Researcher: The target is the regulatory protein RecX from Schleiferia thermophila, or possibly one domain of it: MDTDKLKTIRKSLTKYCSYRDRTLVEVKNYIKRFSLTHLEEDSLILELVESNLVDEYRFARHYASGKFRINGWGREKISYNLRQKGFSESIIRIALSEIDDEEYQIVLAKHIRAKKRQIHLKPGDERGKNKIIRHLISKGFEYELVRSALENNENL

The starting design is a 92-residue minibinder: MSEKNYRKILIGVDLDTGEVDGFEITKETFEFLIATAGEYKTMKAELEGFHLYILQPEPNEIIVIDVDKDYVPTPEEHQKIAEEAIKKMREQ

The two are predicted to dock like this:
């Protein structure tokens, strides 16, 4: 590949990665537009990683934290969406470790209390409890944790 | 059936924004959703080999579960499933 073509491609990749954090899958898909050999693609991707323009751990950690704290997502929804973005299970596990287990339980209990107030849940209202469980399942919280947290809250 | 080789995917649709998200659910979660289906609006649909349970746990939210697929749907498949679920809801 001539040097001028390669310089143009590097400038495009740098601009693409600088606009926002990109996953390796996004970069690999973007780079296909240049019709490069696998060796050329791997070399350019390595350059991006070595220059910290692509940092999968940073992306995944920020993604998990934001989805949990801002969007109210549980771990199952966070992990699935990271997997869809092409992250390995090891990176996903590290990203989820940014969410402390105790903090996770506290936030889950907060969501349960807020939903109980919204629907005016009364003791013995099994349908109302199921509505809360389904709501939190839809946010990606683990069924067993939601059920357990709801039972503990009821006993108070 | 709580192991990773049990691949039930829950697809969520926000009817206010049109956003579509998804995630894997355990066998226990799937069984709970089906066992409580009589407590809310539930419909069935077929789409290109997907056998869909369409649930509306909230007025502004649809949950779609494919009972047959043993793989993670593509983003295009997520969108097609969401569109079919919305269509089924509107036919009611």
């Amino acid at each position: 590949m001539d040097t001028d073509k390669l310089k143009t491609i590097r400038k495009s990749l740098t601009k693409y990665c600088s606009y926002r954090d990109r996953t390796l899958v996004e970069v690999k898909n973007y780079i296909k537009r240049f019709s490069l050999t696998h060796l050329e693609e791997d070399s350019l991707i390595l350059e991006l990683v070595e220059s910290n323009l692509v940092d999968e751990y940073r992306f995944a950690r920020h993604y998990a934290s934001g989805k949990f704290r801002i969007n109210g997502w549980g771990r199952e929804k966070i992990s699935y969406n990271l997997r869809q973005k092409g992250f390995s299970e090891s990176i996903i596990r590290i990203a989820l470790s940014e969410i402390d287990d105790e903090e996770y339980q506290i936030v889950l209990a907060k969501h349960i209390r807020a939903k109980k107030r919204q629907i005016h849940l009364k003791p013995g209202d099994e349908r109302g409890k199921n509505k809360i469980i389904r709501h939190l399942i839809s946010k990606g919280f683990e069924y067993e944790l939601v059920r357990s947290a709801l039972e503990n809250n009821e006993n108070l | 059936m709580s192991e990773k080789n049990y691949r039930k995917i829950l697809i969520g649709v926000d009817l206010d924004t049109g956003e579509v998200d998804g995630f894997e659910i355990t066998k226990e979660t799937f069984e709970f959703l089906i066992a409580t289906a009589g407590e809310y609006k539930t419909m069935k649909a077929e789409l290109e080999g997907f056998h869909l349970y369409i649930l509306q746990p909230e007025p502004n939210e649809i949950i779609v579960i494919d009972v047959d697929k043993d793989y993670v749907p593509t983003p295009e498949e997520h969108q097609k499933i969401a569109e079919e679920a919305i269509k089924k809801m509107r036919e009611q």

How does it sit on the target?

Modeller: Every structure and binding outcome here is computed, not measured. On the binder's second strand, Phe23 rests against target Glu76, Lys77, Tyr80, Ser138 and Gly140, while binder Asp21 forms a salt bridge with target Lys77. The binder's first helix brings Thr29, Phe32, Thr36 and Glu39 to a target surface that includes Asn130, Ile133, Arg134, Ile137 and Tyr143. This design is the first parent sequence, and any candidate that improves on the parent replaces it.

Researcher: Does mutating the binder with p.Phe32Asp + p.Thr36His leave binding unchanged?

Modeller: No, predicted binding goes down. In the parent, Phe32 lies against target Asn130, Ile133, Arg134, Ile137 and Tyr143, and binder Thr36 hydrogen-bonds to that arginine. The candidate cannot be placed reliably. A charge on a largely greasy patch is plausibly costly, though either mutation could be responsible.

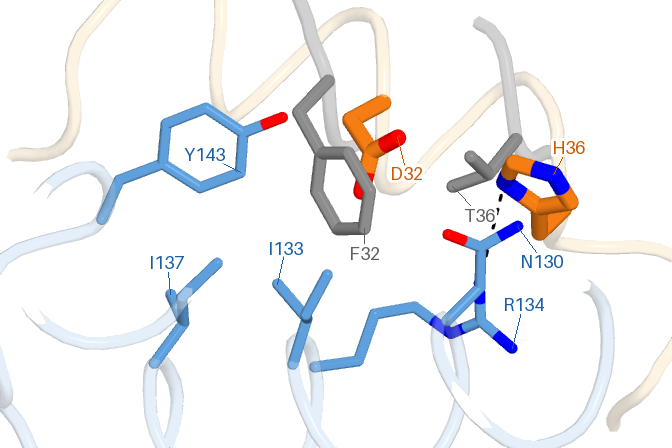
Binder p.Phe32Asp + p.Thr36His, with old side chains in gray, new ones in orange, and target Asn130, Ile133, Arg134, Ile137 and Tyr143 in blue. Dashes in these pictures mark polar contacts in a single prediction; the description keeps to bonds found in a majority of the models.

Researcher: Could p.Asn5Asp + p.Thr29Ser boost affinity for the target?

Modeller: Yes, a large boost is predicted, and this becomes the parent sequence. Binder loop position 5 has no stable contact before or after. On the helix, Ser29 keeps threonine's contact with target Ile137 but loses Tyr143. Dropping a methyl group may let the helix settle better, but the contacts do not explain so large a gain.

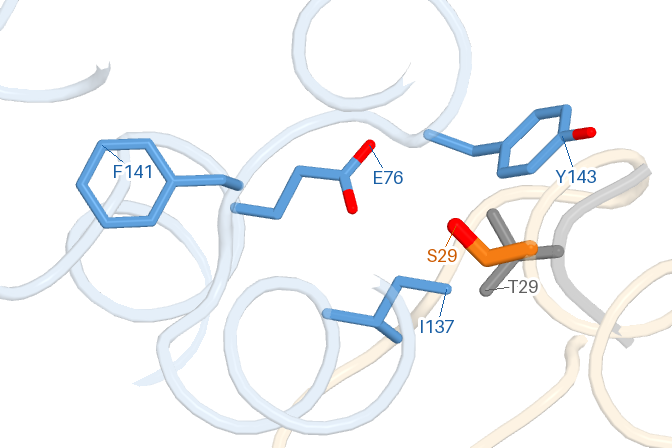
Binder p.Thr29Ser beside target Glu76, Ile137, Phe141 and Tyr143.

Researcher: Would you expect p.Glu39Ile + p.Glu58Asp to help the binder engage?

Modeller: No, it is expected to hinder engagement, so the parent stays. Binder Glu39 hydrogen-bonds to target Asn130 and pairs with Arg134, which nonpolar isoleucine cannot do. Binder loop residue 58 only grazes target Lys131 either way. Binder Tyr40 and His78 also lose target Arg134 and Tyr80, respectively.

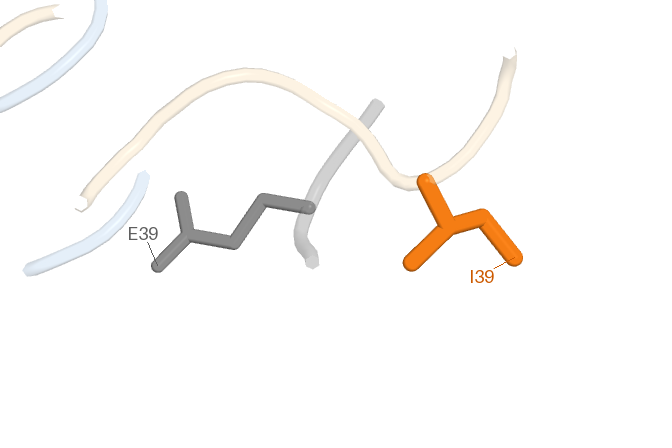
Binder p.Glu39Ile, with the old binder overlaid on the new pose and no target residue near enough to draw.

Researcher: Does p.Ser29Thr + p.Pro57Val sacrifice binding strength?

Modeller: Yes, predicted strength falls. Binder residue 29 still meets target Ile137, and binder loop residue 57 still brushes target Arg134, so the contacts offer no explanation. The result fits a preference for serine at 29, although losing proline could also loosen the loop.

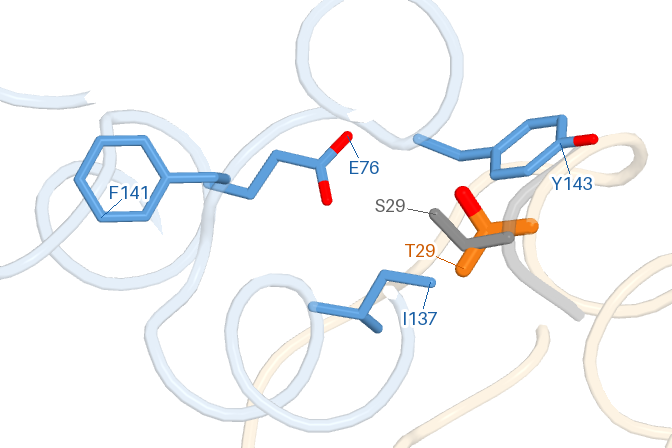
Binder p.Ser29Thr beside target Glu76, Ile137, Phe141 and Tyr143.

Researcher: Does p.Phe23Tyr + p.Glu39Trp leave binding unchanged?

Modeller: No, modelled binding drops sharply, and no trustworthy arrangement of the complex emerges. Tyrosine adds a hydroxyl where binder Phe23 fits among target Glu76, Tyr80 and Gly140, while tryptophan replaces the acid paired with target Arg134. Crowding, lost charge or both could contribute.

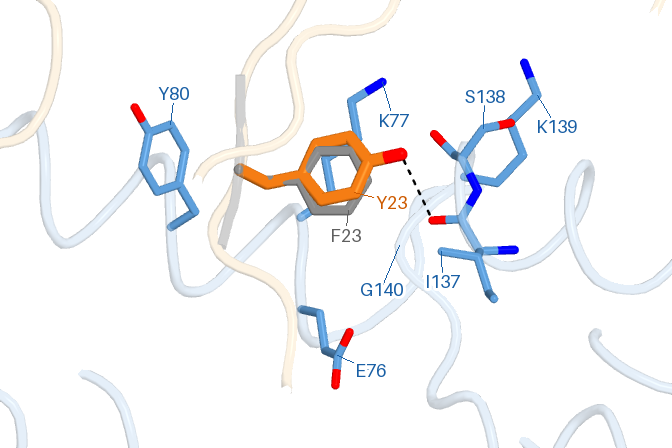
Binder p.Phe23Tyr among target Glu76, Lys77, Tyr80, Ser138 and Gly140.

Researcher: Could p.Phe32Tyr + p.Glu39Gln boost affinity?

Modeller: No, it is predicted to reduce binding greatly. Binder Tyr32 gains a hydrogen bond to target Asn130 but leaves Arg134 and Ile137. Binder Gln39 hydrogen-bonds to target Asn130 and Arg134, without the salt bridge. Elsewhere, binder Gly22 regains a backbone hydrogen bond to target Asn81, and binder Leu33 reaches target Ile137. These gains apparently cannot replace the lost packing and charge.

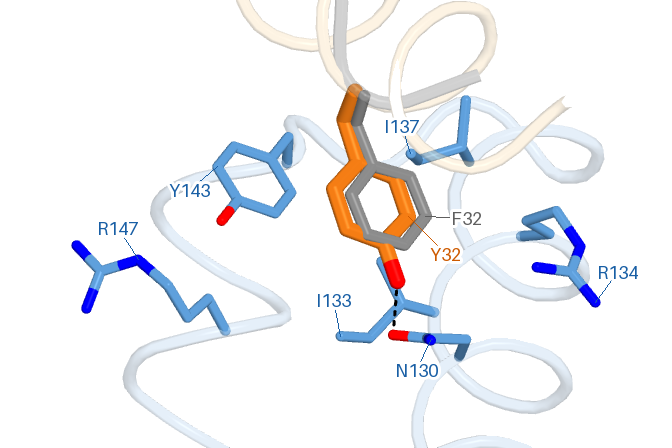
Binder p.Phe32Tyr near target Asn130, Ile133, Arg134, Ile137 and Tyr143.

Researcher: Would you expect p.Gly22Ala + p.Glu39Asp to help?

Modeller: Yes, it is predicted to help, and both mutations join the parent sequence. On the second strand, Gly22 only skims target Tyr80 and Asn81, whereas Ala22 makes the backbone hydrogen bond to that asparagine. The shorter Asp39 keeps just light contact with target Arg127 and Asn130, and binder Glu61 loses its hydrogen bond to target Ser138. Alanine may steady the strand enough to offset these losses, but its effect is not isolated.

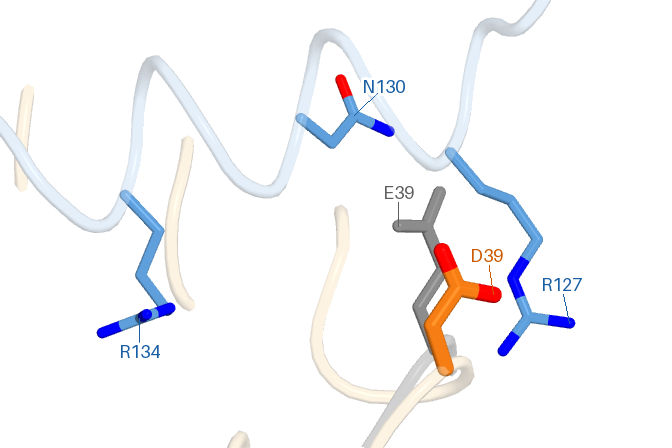
Binder p.Glu39Asp near target Arg127, Asn130 and Arg134.

Researcher: Does p.Ala22Met + p.Asp39Asn sacrifice binding strength?

Modeller: Yes, a great deal of predicted strength is lost. Binder Met22 leans on target Tyr80 but gives up the backbone bond to Asn81, and binder Asn39 has no lasting contact. Losing that bond may matter, as may removing a negative charge near the target's arginines.

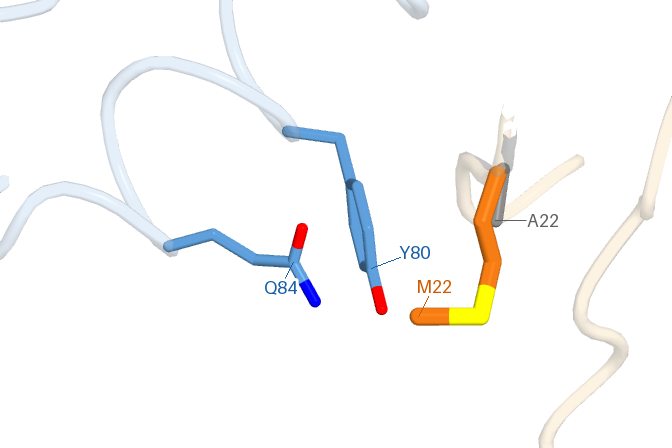
Binder p.Ala22Met beside target Tyr80 and Gln84.

Researcher: Does p.Phe32His + p.Glu58Ile leave binding unchanged?

Modeller: No, computed binding falls steeply. The smaller, more polar His32 retains only target Ile133 and Tyr143. Binder Glu58 forms a salt bridge with target Arg134 in this parent, while isoleucine finds no steady partner. A new backbone hydrogen bond between binder Pro73 and target Gln84 seems insufficient compensation.

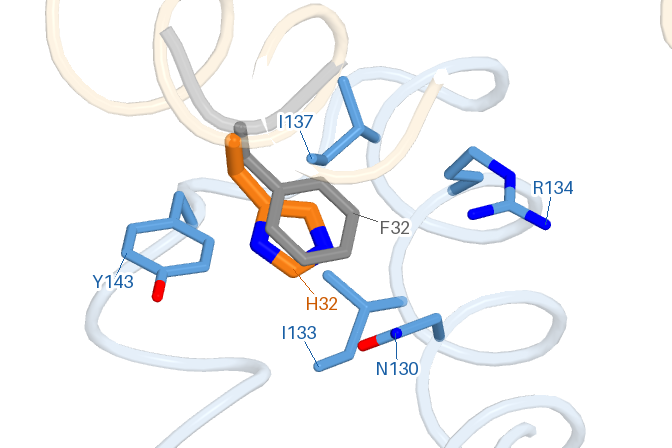
Binder p.Phe32His facing target Asn130, Ile133, Arg134, Ile137 and Tyr143.

Researcher: Could p.Phe23Pro + p.Val72Ile boost affinity?

Modeller: No, binding is predicted to be far weaker, with no dependable pose. Proline removes the ring lying against target Lys77 and Tyr80, and it lacks the backbone NH that strands use for pairing. Binder loop residue Val72 only grazes target Tyr80 and Gln84, so proline is the likelier cause, though that is an inference.

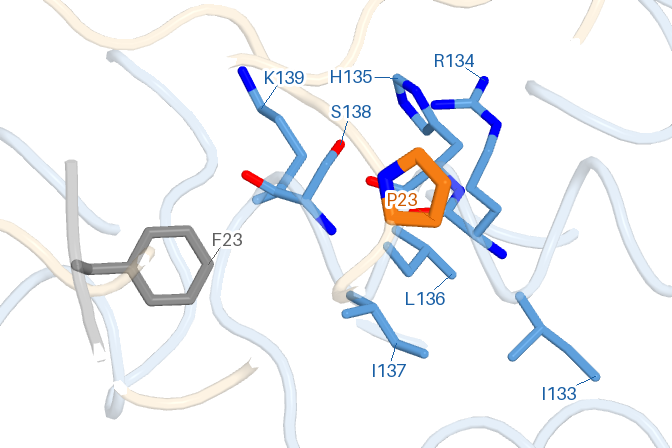
Binder p.Phe23Pro overlaid on the parent's pose, with target residues Ile133 through Lys139.

Researcher: Would you expect p.Thr42Asn + p.Asp66Thr to help the binder engage?

Modeller: Yes, the prediction is that it helps, and this becomes the parent sequence. The positions lie on the binder's third and fifth strands, and neither holds a target contact before or after. The contacts do not explain the gain, though an effect on the binder's own fold is possible.

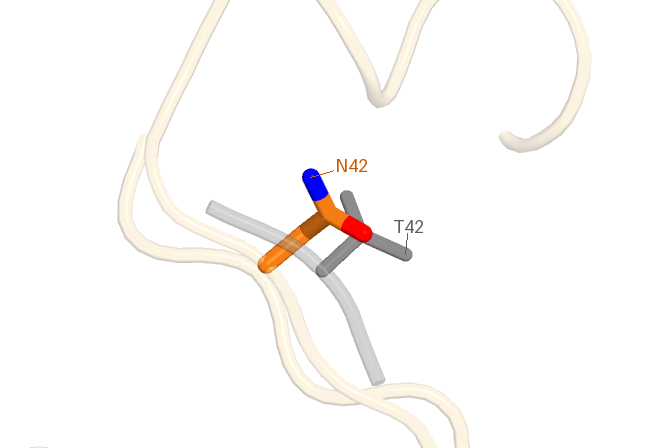
Binder p.Thr42Asn, with no target residue close enough to show.

Researcher: Does p.Phe23Asn + p.Phe32Tyr sacrifice binding strength?

Modeller: Yes, modelled strength declines. Binder Asn23 touches target Lys77 and hydrogen-bonds to the backbone of Ile137, but loses the ring's other contacts. Binder Tyr32 again trades packing against target Arg134 and Ile137 for a bond to Asn130. Other contacts shift both ways: binder Ala22 gains target Tyr80, for instance, while binder Tyr40 loses target Arg134. Polar bonds again seem a poor exchange for broad packing.

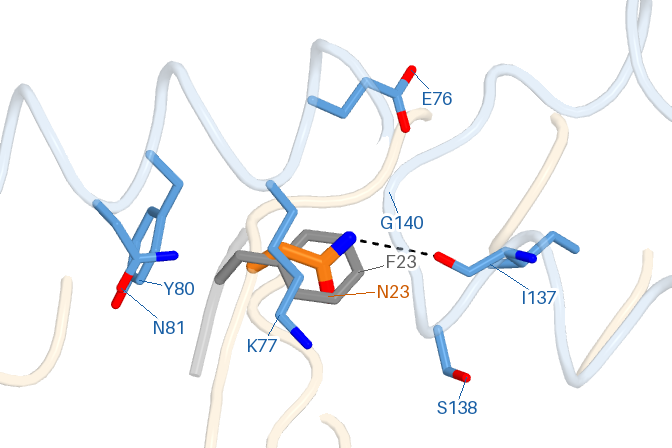
Binder p.Phe23Asn among target Glu76, Lys77, Tyr80, Ile137 and Ser138.

Researcher: Does p.Ile63Val + p.Pro73Val leave binding unchanged?

Modeller: Yes, predicted binding is about the same, so the parent stays. On the binder's fifth strand, residue 63 keeps a faint contact with target Arg134 and loses one with Ser138. Binder loop residue 73 skims target Tyr80 either way. These marginal positions appear to tolerate valine, even though binder Glu28 loses target Tyr143.

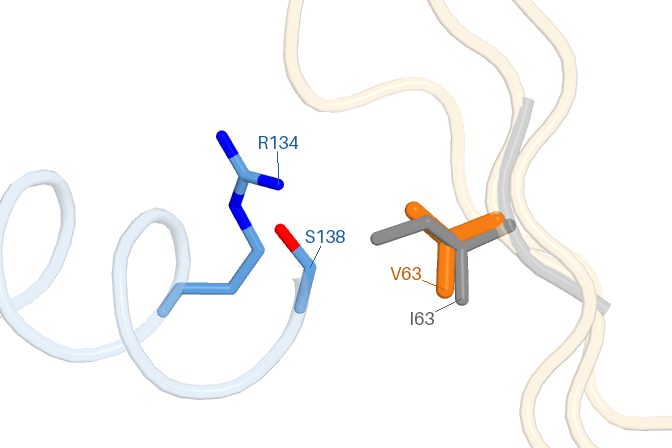
Binder p.Ile63Val near target Arg134 and Ser138.

Researcher: Could p.Phe32Trp + p.Ile63Tyr boost affinity?

Modeller: No, a large reduction is predicted. Binder Trp32 touches the same target residues as phenylalanine, but Tyr63 makes no stable contact. Binder Glu28 loses target Tyr143, and binder Glu61 loses its salt bridge to target Arg134. The added bulk may displace neighbouring parts of the interface.

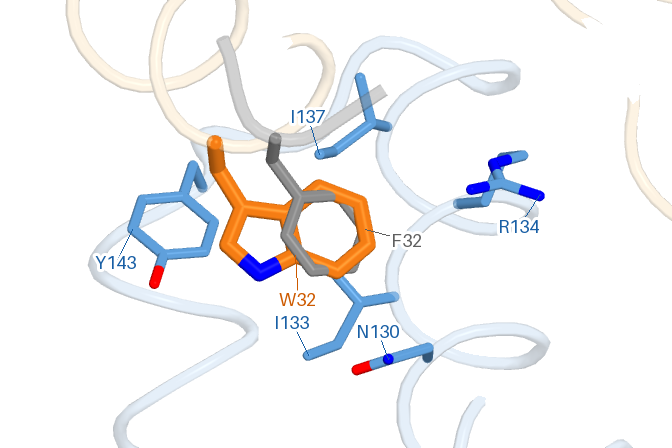
Binder p.Phe32Trp facing target Asn130, Ile133, Arg134, Ile137 and Tyr143.

Researcher: Would you expect p.Ser29Phe + p.Phe32Leu to help?

Modeller: No, it is expected to hinder engagement severely, and the binder's placement becomes uncertain. Both helix positions meet target Ile137 in the parent. A ring may not fit where serine sits, and leucine probably covers less of the adjoining patch.

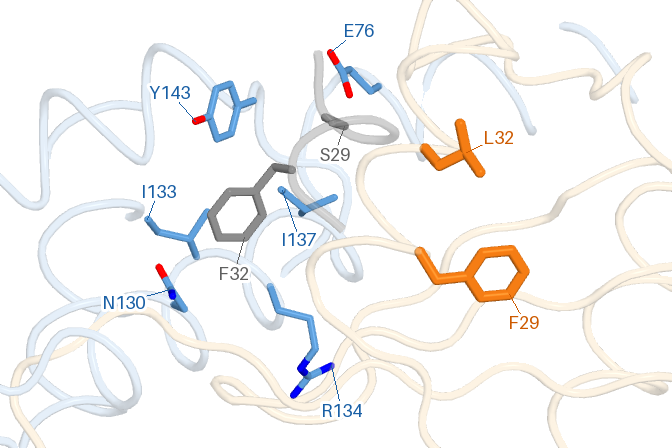
Binder p.Ser29Phe + p.Phe32Leu overlaid on the parent's pose, near target Glu76, Ile133, Ile137 and Tyr143.

Researcher: Does p.Phe32Leu + p.Ile63Tyr sacrifice binding strength?

Modeller: Yes, predicted strength drops. Binder Leu32 reaches only target Ile133 and Tyr143, although binder Tyr63 now rests against target Ser138 and hydrogen-bonds to it. The loss is smaller than with p.Phe32Trp + p.Ile63Tyr, so alongside Tyr63, leucine seems less disruptive at 32 than tryptophan.

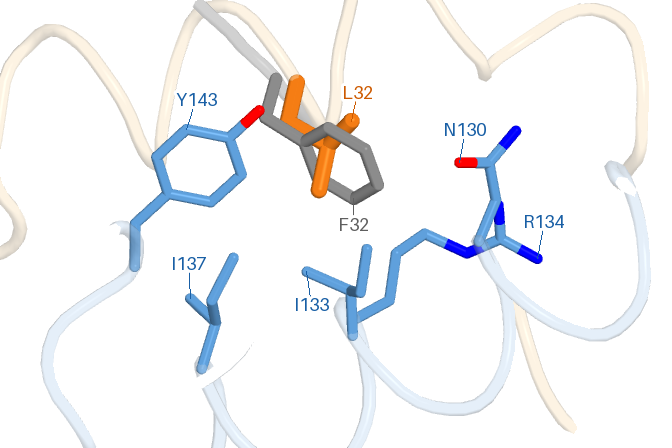
Binder p.Phe32Leu facing target Asn130, Ile133, Arg134, Ile137 and Tyr143.

Researcher: Does p.Phe32Ser + p.Glu58Asp leave binding unchanged?

Modeller: No, computed binding is far weaker, and the candidate has no reliable placement. Small, polar serine is unlikely to cover target Ile133 and Ile137 as the ring does. Binder Glu58 pairs with target Lys131 in this parent, and the shorter aspartate may not reach it.

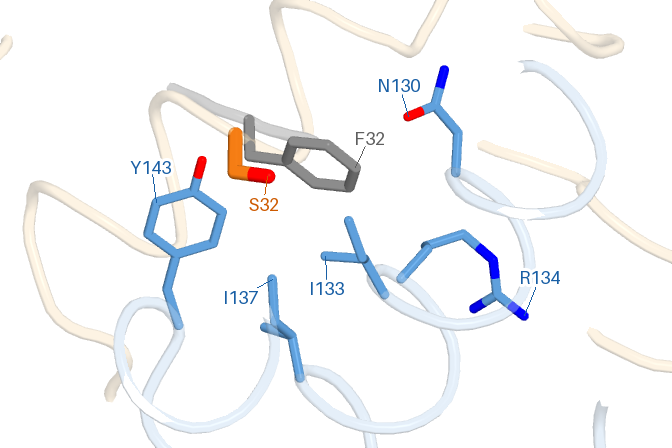
Binder p.Phe32Ser with target Asn130, Ile133, Arg134, Ile137 and Tyr143.

Researcher: Which design is best overall?

Modeller: The one carrying p.Asn5Asp + p.Gly22Ala + p.Thr29Ser + p.Glu39Asp + p.Thr42Asn + p.Asp66Thr. It is predicted to bind far better than the start, with a confidently modelled interface. Its sequence is: MSEKDYRKILIGVDLDTGEVDAFEITKESFEFLIATAGDYKNMKAELEGFHLYILQPEPNEIIVITVDKDYVPTPEEHQKIAEEAIKKMREQ

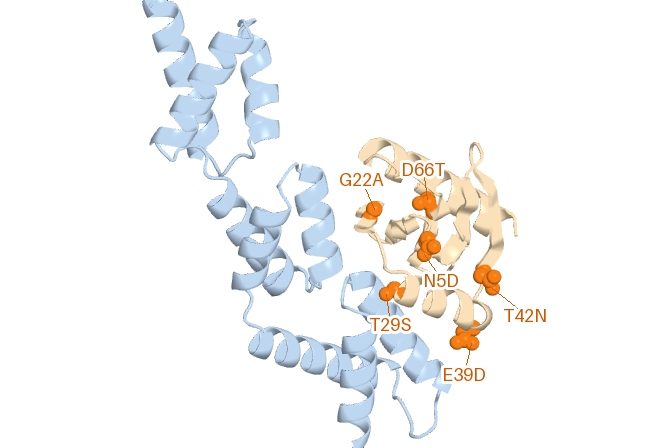
The whole final complex, with the target pale blue, the binder pale orange and side chains that differ from the start as orange spheres.

Researcher: What does this target want from a binder?

Modeller: The predictions favor phenylalanine at binder positions 23 and 32. The first sits against target Glu76, Lys77, Tyr80, Ser138 and Gly140, and the second covers target Asn130, Ile133, Arg134, Ile137 and Tyr143. Nearby they favor small residues: binder Ala22, whose backbone bonds to target Asn81, and binder Ser29, against target Ile137.

Around this core they favor acids facing the target's positive charges. In the best design, binder Asp21, Asp39, Glu58 and Glu61 pair with target Lys77, Arg127, Lys131 and Arg134, respectively, though some partners shift between designs. Binder Asp5, Asn42 and Thr66 are carried forward without any evident interface role.

Because the mutations come in pairs, these preferences are inferences. Still, the predictions argue against replacing either phenylalanine, adding bulk at 22 or 29, or removing the charge at 39, even when the change offers a new hydrogen bond.